Client: A glutamate sits in a loop of my target, with a tyrosine, an alanine and a lysine from the antibody gathered around it. The target is a Gfo/Idh/MocA-like oxidoreductase N-terminal domain-containing protein from Poribacteria bacterium.

Its sequence: MYQVGILGNCCTHGVGAVGSLKSREDIKIIAGYESNPRRAKELSNALGFALAENYDEICENPDIDIVVITTDPCDKAEMVEKAGNAGKHIFLNKPFCP

My starting Fv: VH: EVQLQQSGAELVRAGSSVKMSCKASGYTFTNFAMNWVKQRPGQGLEWIGYINPFSGYTKYNEKFKGKTTLTVDKSSSTAYMQLRSLTSEDSAVYFCARGGGGEKIGAMDYWGQGTTLTVSS VL: DIQMTQTTSSLSASLGDRVTISCRASQDIENNLNWYQQKPDGTVSLLIYYASSLESGVPSRFSGSGSGTDYSLTISNLEQEDIATYFCQQYGSRTKTFGGGTKLEIK

This is the structural model for those sequences.
């Protein structure tokens, strides 16, 4: 059972990741984070539990194996670096929000 | 109705430890972070830290690292704060405050009534 | 850490007045700013979140404004129940810092 954190909800891609992953029996989503209030409301509704209050909460969590990065394009490099330095497996959504 | 009920006032000796509680009701406990805030008499508010009751993750204000430990009991919907090595500087009112979800991320939307701690020499 | 400054520590005004309370951050906090009211009995409640959004149940005479480093809470048509201390709070640096508070009294 791989445990997953969702970083971001740019163009609803975080919500999309929740929808794609929820039916899988080999994973469980246990965290999410989004700094923008509107996007955070959408993500928390999809998850049904408390969002992390910052990205360190996800990157520092030893129970999280995989991070799905769905932030704005300009933030992706920083998030990949932070998650990678924490030893997480990283899934990027499509690299482009127009 | 959301309620945060804090434990009663404490009078303790310097050098000891104290553990105070914050019992939540009226909402799903694991859906919102729990913050703790200190207020010394006649002074402003100081954020101590928060705990995510779903994951157990804690974040502390650096000033309170080493002084405090935040925990939760999911089964009783109760958050706890332990203060150690008490001095007179720890005499204050301590609030628990629920972190807002969704559009209110980063805000504290419901507050407990406060627990008064008095540390005697 | 981001410093939050409320330079006015106490303020007196008359019933019906318009009052503005200022809060300044030591760096841009991108509207990640909240306002709280603490009544004389010690009760604390959220008034404004994300600089300008009004919390449910808060009277419309309260409003928040500002951006960048400079933020304000405005109370129009001041009422007796508005006697309180008002605090701003930021969360833009992943930690939370309060301003020193502004105590409001009614003449």
């Amino acid at each position: 059972m791989y445990q997953v954190g969702i970083l971001g909800n740019c163009c609803t891609h975080g919500v999309g990741a929740v929808g794609s992953l929820k039916s899988r029996e080999d994973i469980k989503i246990i965290a999410g984070y989004e700094s923008n209030p509107r996007r955070a409301k959408e993500l928390s509704n999809a998850l049904g539990f408390a969002l992390a209050e910052n990205y360190d909460e996800i990157c520092e969590n030893p129970d999280i194996d995989i991070v799905v990065i769905t932030t704005d394009p300009c933030d992706k490099a920083e998030m990949v670096e932070k998650a990678g330095n924490a030893g997480k497996h990283i899934f990027l959504n499509k690299p482009f929000c127009p | 109705e959301v309620q945060l009920q804090q434990s009663g006032a404490e009078l303790v000796r310097a050098g000891s430890s104290v553990k105070m509680s914050c019992k939540a009701s009226g909402y799903t406990f694991t859906n919102f972070a729990m913050n703790w805030v200190k207020q010394r008499p006649g002074q402003g508010l100081e954020w101590i830290g928060y705990i995510n009751p779903f994951s157990g993750y804690t974040k502390y204000n650096e000033k309170f690292k080493g002084k405090t430990t935040l925990t939760v009991d999911k089964s009783s919907s109760t958050a706890y704060m332990q203060l150690r090595s008490l001095t007179s500087e720890d005499s204050a009112v301590y609030f628990c405050a629920r972190g807002g979800g969704g559009e209110k991320i980063g805000a504290m939307d419901y507050w407990g009534q406060g627990t008064t701690l008095t540390v005697s020499s | 850490d981001i410093q939050m400054t409320q330079t006015t520590s106490s303020l007196s005004a008359s019933l019906g007045d318009r009052v503005t309370i200022s809060c300044r951050a030591s760096q841009d906090i991108e509207n990640n700013l909240n306002w709280y009211q603490q009544k004389p009995d010690g009760t604390v409640s959220l008034l404004i979140y994300y600089a300008s959004s009004l919390e449910s149940g808060v009277p419309s005479r309260f409003s928040g404004s500002g951006s960048g480093t400079d933020y304000s809470l405005t109370i129009s048509n001041l009422e007796q129940e508005d006697i309180a201390t008002y605090f701003c709070q930021q969360y833009g640096s992943r930690t939370k810092t309060f301003g020193g508070g502004t105590k409001l009294e009614i003449k």

What holds them together?

Consultant: Every structure and every verdict on binding here is computed, not measured. Numbering runs sequentially along each chain; antibody residues carry VH or VL, and the rest are the target's. Your glutamate is E53, which forms a salt bridge with VL K96 and lies against VH A33 and VH Y50. CDR-H2 also meets the acidic E57 and E60 and the hydrophobic I30 and F49, while CDR-H3 reaches P37 and L51.

Client: The first step is VH G101N in CDR-H3, where the glycine makes no lasting contact. Any binding benefit?

Consultant: Yes, a predicted benefit, so this becomes the incumbent, the design that the next step builds on. The asparagine hydrogen-bonds to the backbone of L51, and VH I105 takes over from VH A33 against E53. A small amide probably suits this exposed stretch of main chain.

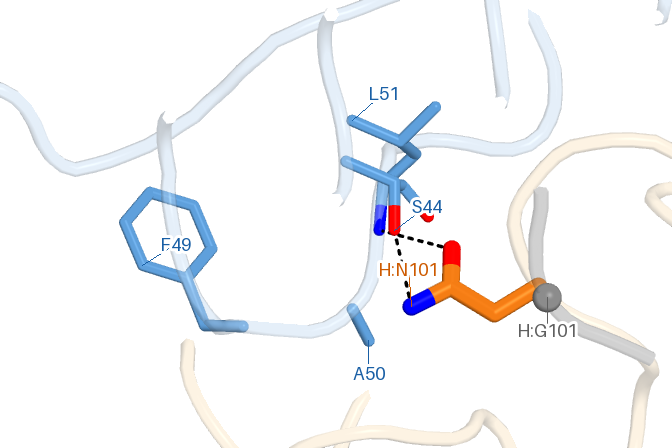
VH G101N beside target S44, F49, A50 and L51, with the old side chain gray, the new one orange and target residues blue. Here and below, any dashes link polar atoms that lie close in one sampled model; the text goes by what most predictions agree on, which may be fewer bonds.

Client: VH F54 in CDR-H2 rests on I30 and F49. How does affinity change with VH F54R?

Consultant: Predicted affinity falls, and the incumbent stays. No reliable pose emerges, so I can only infer that a charged side chain serves this hydrophobic patch less well than an aromatic ring.

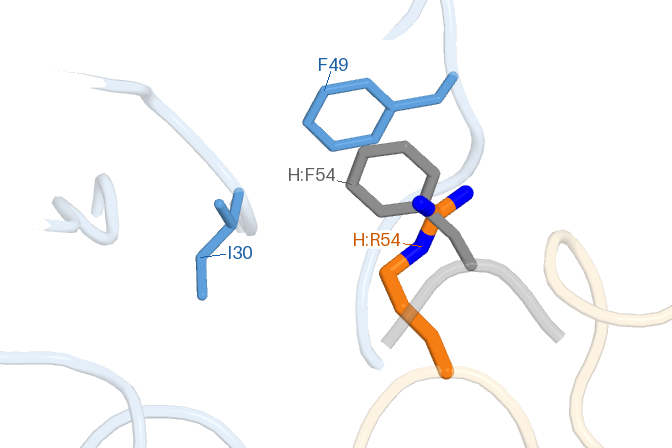
VH F54R with target I30 and F49.

Client: VH F32 in CDR-H1 grazes A50, and VL R94 in CDR-L3 now lies against D56, forming a salt bridge. Does VH F32H with VL R94Q compromise recognition?

Consultant: No, predicted recognition improves, and both replacements join the incumbent. The histidine still only brushes A50, while the glutamine sits against N54 and D56 and hydrogen-bonds to the latter. That salt bridge seems dispensable, but neither replacement can claim the gain alone.

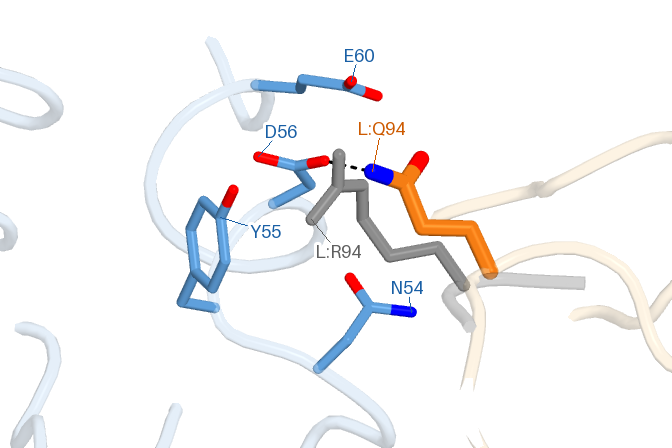
VL R94Q with target N54, Y55, D56 and E60.

Client: VH N52 in CDR-H2 hydrogen-bonds to E57 and the A50 backbone, whereas VL N32 in CDR-L1 has no regular partner. Does VH N52D with VL N32Y strengthen binding?

Consultant: No, predicted binding gets far weaker, and neither is kept. The variant cannot be placed with confidence. I suspect the negative charge beside E57, though this pair cannot separate the two effects.

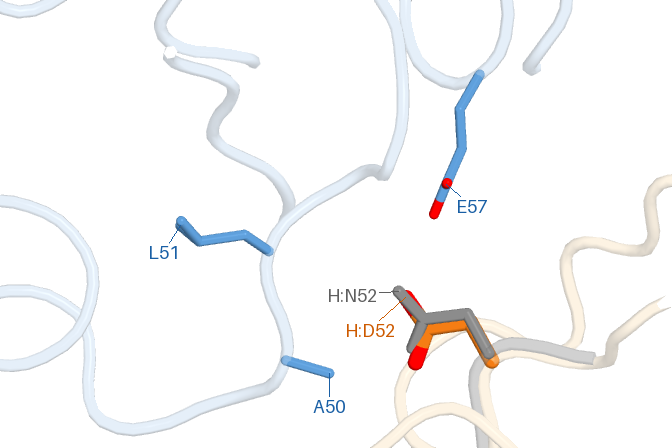
VH N52D, overlaid on the earlier design's pose, with target A50, L51 and E57.

Client: In the updated incumbent, VH F54 still covers I30 and F49. Would VH F54R likely compromise the hold in this background?

Consultant: Yes, the modelled hold loosens, so phenylalanine stays. Arginine touches F49 but loses I30. VL Y91 gains contact with E53, and VH N101 with A50, but the hydrogen bonds from VH T30 and VH N101 to the backbone of F49 through L51 disappear. The ring may help seat those neighbors.

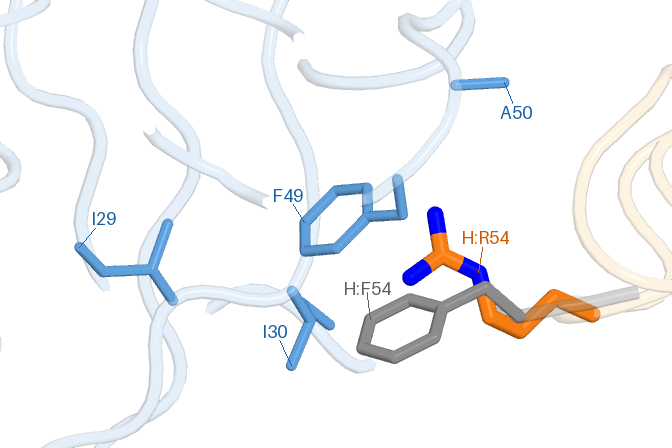
VH F54R with target I29, I30, F49 and A50.

Client: Can I order VH N52D alone, replacing the amide that bonds to A50 and E57, without worrying about losing binding?

Consultant: No, binding is predicted to drop sharply, with no dependable pose, so the incumbent stands. This replacement is damaging by itself. Aspartate lacks asparagine's hydrogen-bond donor and probably repels E57 as well.

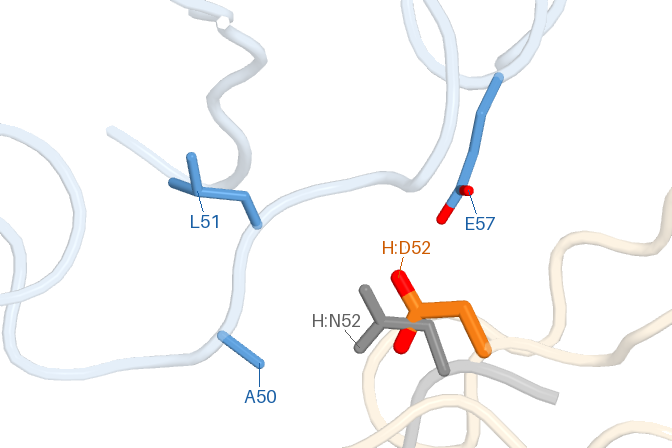
VH N52D with target A50, L51 and E57.

Client: Any binding benefit from pairing VH N52D with VL S93Y? The asparagine has those same bonds, and the CDR-L3 serine has no persistent contact.

Consultant: None. The pair is a large predicted liability and is set aside. Its pose is uncertain, and whatever the tyrosine might do alone, it does not rescue the aspartate.

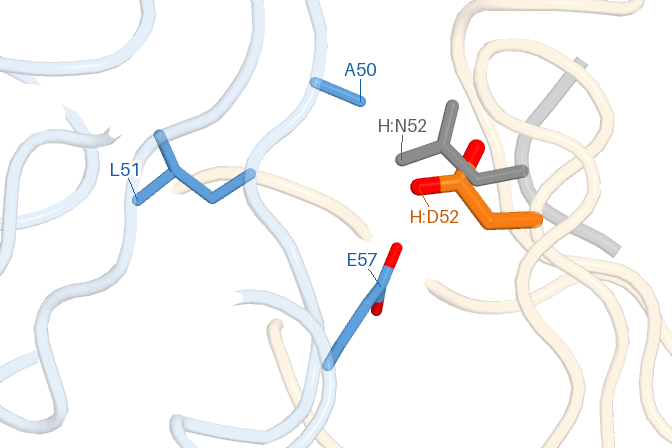
VH N52D near target A50, L51 and E57.

Client: Describe the change in affinity from VH N52I, which puts a hydrophobic side chain where the amide meets A50 and E57.

Consultant: Predicted affinity falls steeply, and asparagine stays. Again there is no trustworthy pose. Isoleucine is uncharged, so repulsion cannot be the whole story at this position. Both substitutes lack a side-chain donor, and isoleucine's branching may also fit poorly.

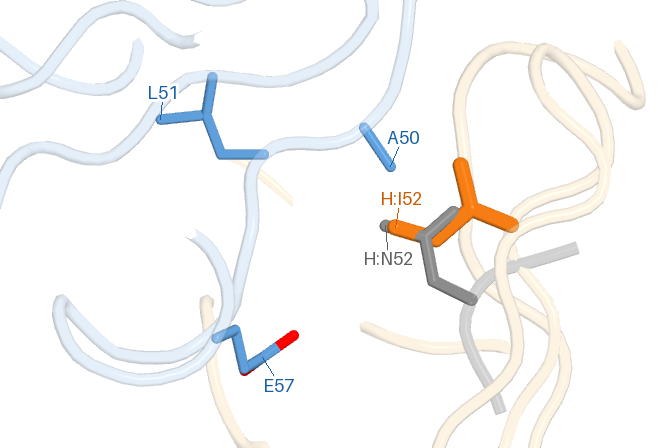
VH N52I with target A50, L51 and E57.

Client: VH N101 currently hydrogen-bonds to the backbone of both F49 and L51. Does VH N101K compromise recognition?

Consultant: Yes, predicted recognition is badly compromised, leaving the incumbent unchanged. Without a credible pose, I can only reason from chemistry. An amide both donates and accepts hydrogen bonds at short reach, whereas the longer, charged lysine only donates.

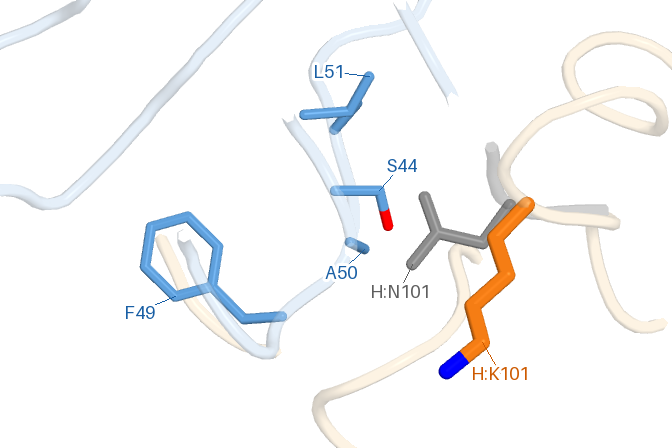
VH N101K with target S44, F49, A50 and L51.

Client: VH Y57 in CDR-H2 leans on the target's E57 and hydrogen-bonds to E60. Does VH Y57F strengthen binding?

Consultant: No, computed binding gets weaker, so tyrosine is retained. Phenylalanine lies against E57 and N61 but has no hydroxyl for E60, and VH N101 loses its bonds to F49 and L51. The hydroxyl probably helps align the wider interface.

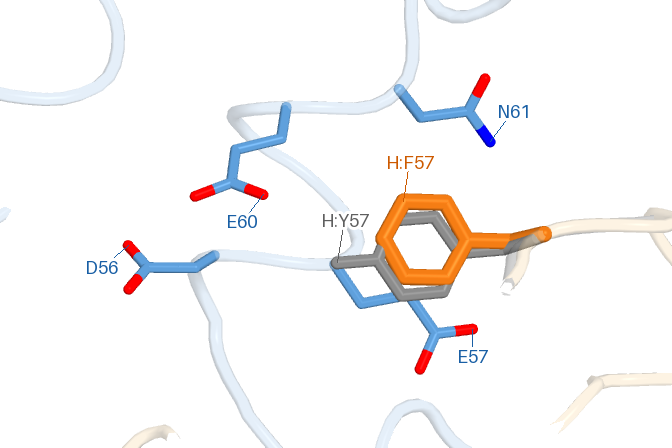
VH Y57F with target D56, E57, E60 and N61.

Client: VH Y50 in CDR-H2 contacts E53 and E57, hydrogen-bonding to the latter. Would VH Y50R likely compromise the hold?

Consultant: Unlikely; the hold is predicted to tighten, and this becomes the incumbent. Arginine rests against E53 and forms salt bridges with both glutamates, so charge complementarity is the likely reason. Nearby, VH N52 releases E57, VH N101 settles against A50, VH I105 trades E53 for Y33, and VL Q94 moves its hydrogen bond from D56 to E60.

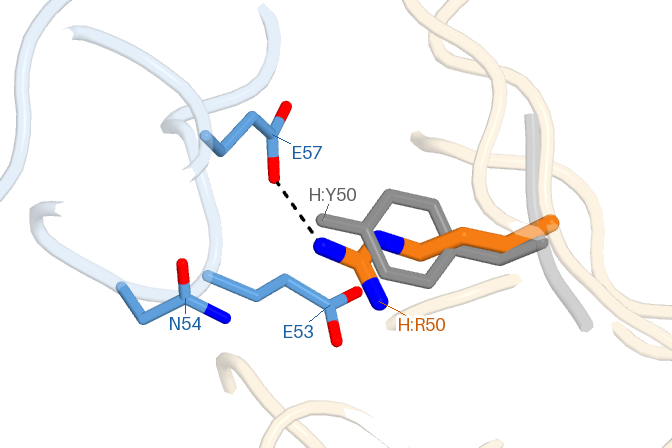
VH Y50R with target E53, N54 and E57.

Client: That leaves VH N52 bonded to the A50 backbone, and VL K96 in CDR-L3 paired with E53. Can I order VH N52M with VL K96R without losing binding?

Consultant: No, binding is expected to drop, so neither carries forward. Arginine preserves the E53 salt bridge, while methionine touches A50 without a hydrogen bond. The bonds from VH Y57 to E60 and from VH N101 to F49 also go, and VH K74 approaches the like-charged K28. Methionine is the likelier cause, given the other replacements there, but it is not isolated.

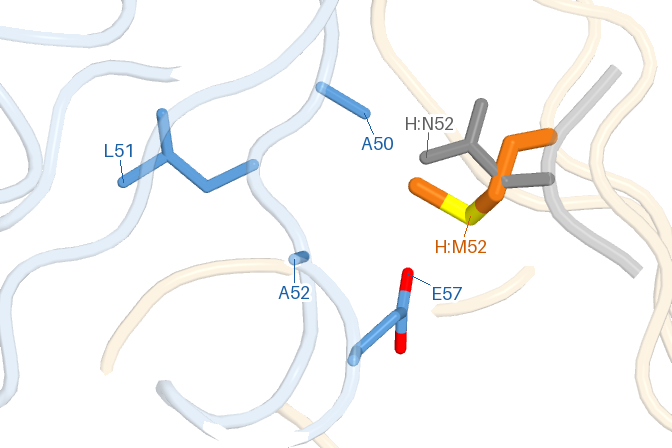
VH N52M with target A50, L51, A52 and E57.

Client: Any binding benefit from VH Y57E, replacing the tyrosine that rests on target E57 and bonds to E60?

Consultant: None. It is a severe predicted liability, and the incumbent stays. No convincing pose appears. Presumably the glutamate gives up the ring's packing while pushing a negative charge toward an acidic helix.

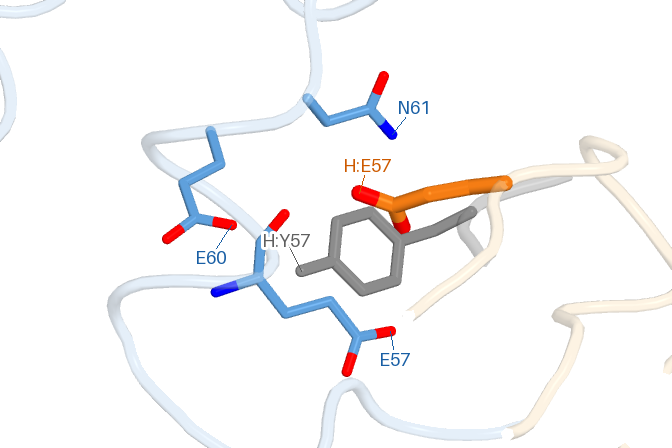
VH Y57E, overlaid on the earlier design's pose, with target E57, E60 and N61.

Client: In CDR-H3, VH N101 bonds to the F49 and L51 backbone and touches A50, while VH I105 lies on Y33 and L51. What happens to affinity with VH N101Y plus VH I105E?

Consultant: Predicted affinity falls a long way, and both are dropped. The pose shifts: tyrosine meets S44, G48 and F49 and bonds to the G48 backbone, while glutamate bonds to S44. Some contacts form elsewhere, but VH T30 and VH N52 lose their bonds to A50, and VH R50 loses its bridge to E57. Either the added bulk or the lost hydrophobic contact could be responsible, or both.

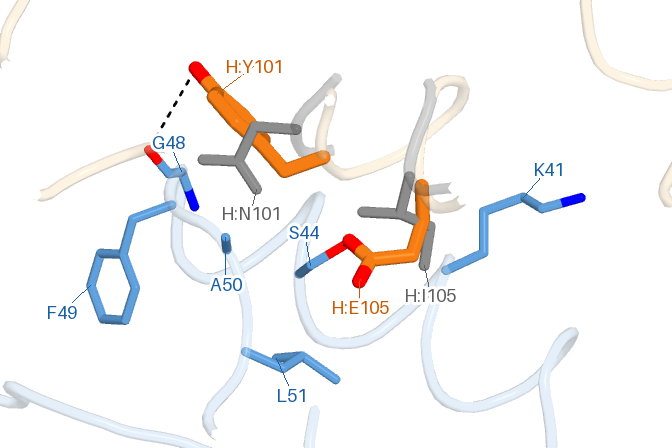
VH N101Y and VH I105E, with the old binder overlaid on the new pose, beside target K41, S44, G48, F49, A50 and L51.

Client: VH F54 sits on I30 and F49, and VL Q94 bonds to E60. Does VH F54R with VL Q94R strengthen binding?

Consultant: No, modelled binding gets weaker, and the incumbent holds. VL R94 regains its salt bridge with D56. VH R54 reaches both I30 and F49 and bonds to the I29 backbone, but its charge lies near K28. The effects are not separated here, though arginine seems a poorer match for this patch even when it makes contact.

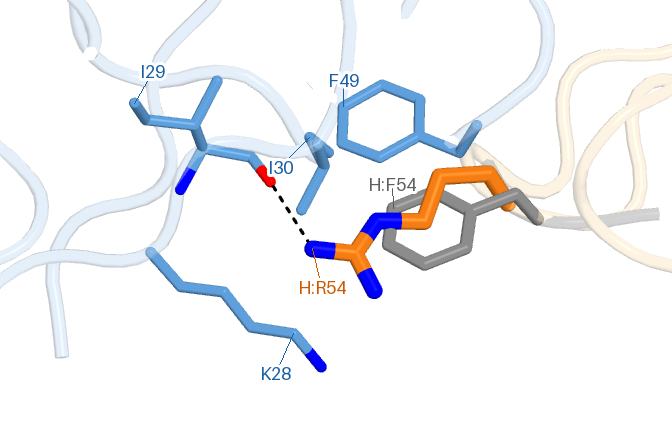
VH F54R with target K28, I29, I30 and F49.

Client: Which design comes out best overall?

Consultant: The one carrying VH F32H, VH Y50R, VH G101N and VL R94Q. It is predicted to bind far better than the start, with moderate confidence in its interface.

Its sequence: VH: EVQLQQSGAELVRAGSSVKMSCKASGYTFTNHAMNWVKQRPGQGLEWIGRINPFSGYTKYNEKFKGKTTLTVDKSSSTAYMQLRSLTSEDSAVYFCARGGNGEKIGAMDYWGQGTTLTVSS VL: DIQMTQTTSSLSASLGDRVTISCRASQDIENNLNWYQQKPDGTVSLLIYYASSLESGVPSRFSGSGSGTDYSLTISNLEQEDIATYFCQQYGSQTKTFGGGTKLEIK

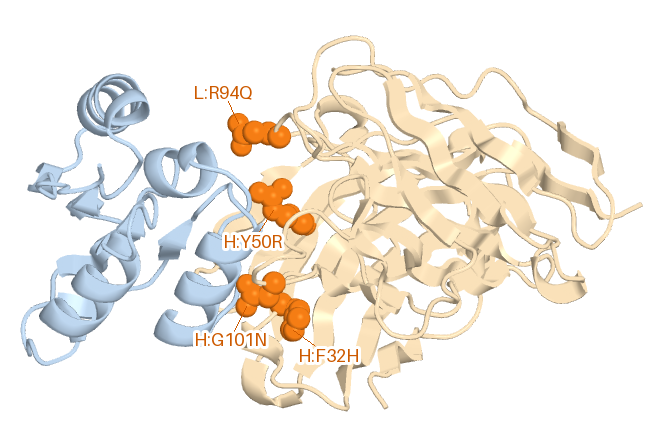
The whole final complex, with the target pale blue, the binder pale orange and side chains that differ from the start as orange spheres.

Client: So what does this target want from a binder?

Consultant: The predictions favor small amides at VH 52 and VH 101, bonding to the backbone of F49 through L51 alongside the main chain of VH T30. For the acidic surface, they favor arginine at VH 50 between E53 and E57, supported by VL K96, and tyrosine at VH 57 with its hydroxyl on E60. VL Q94 also reaches E60, though its benefit is never isolated. The hydrophobic contacts are best served by phenylalanine at VH 54 and, less certainly, isoleucine at VH 105. VH E103 and VL Y50 cover P37, the former also pairing with K41, but both are untested.

The predictions argue against acids at VH 52 or VH 57, arginine at VH 54, and trading either backbone-binding asparagine for something longer or hydrophobic. Positive charge appears to help where it meets the glutamates directly, rather than everywhere on this site.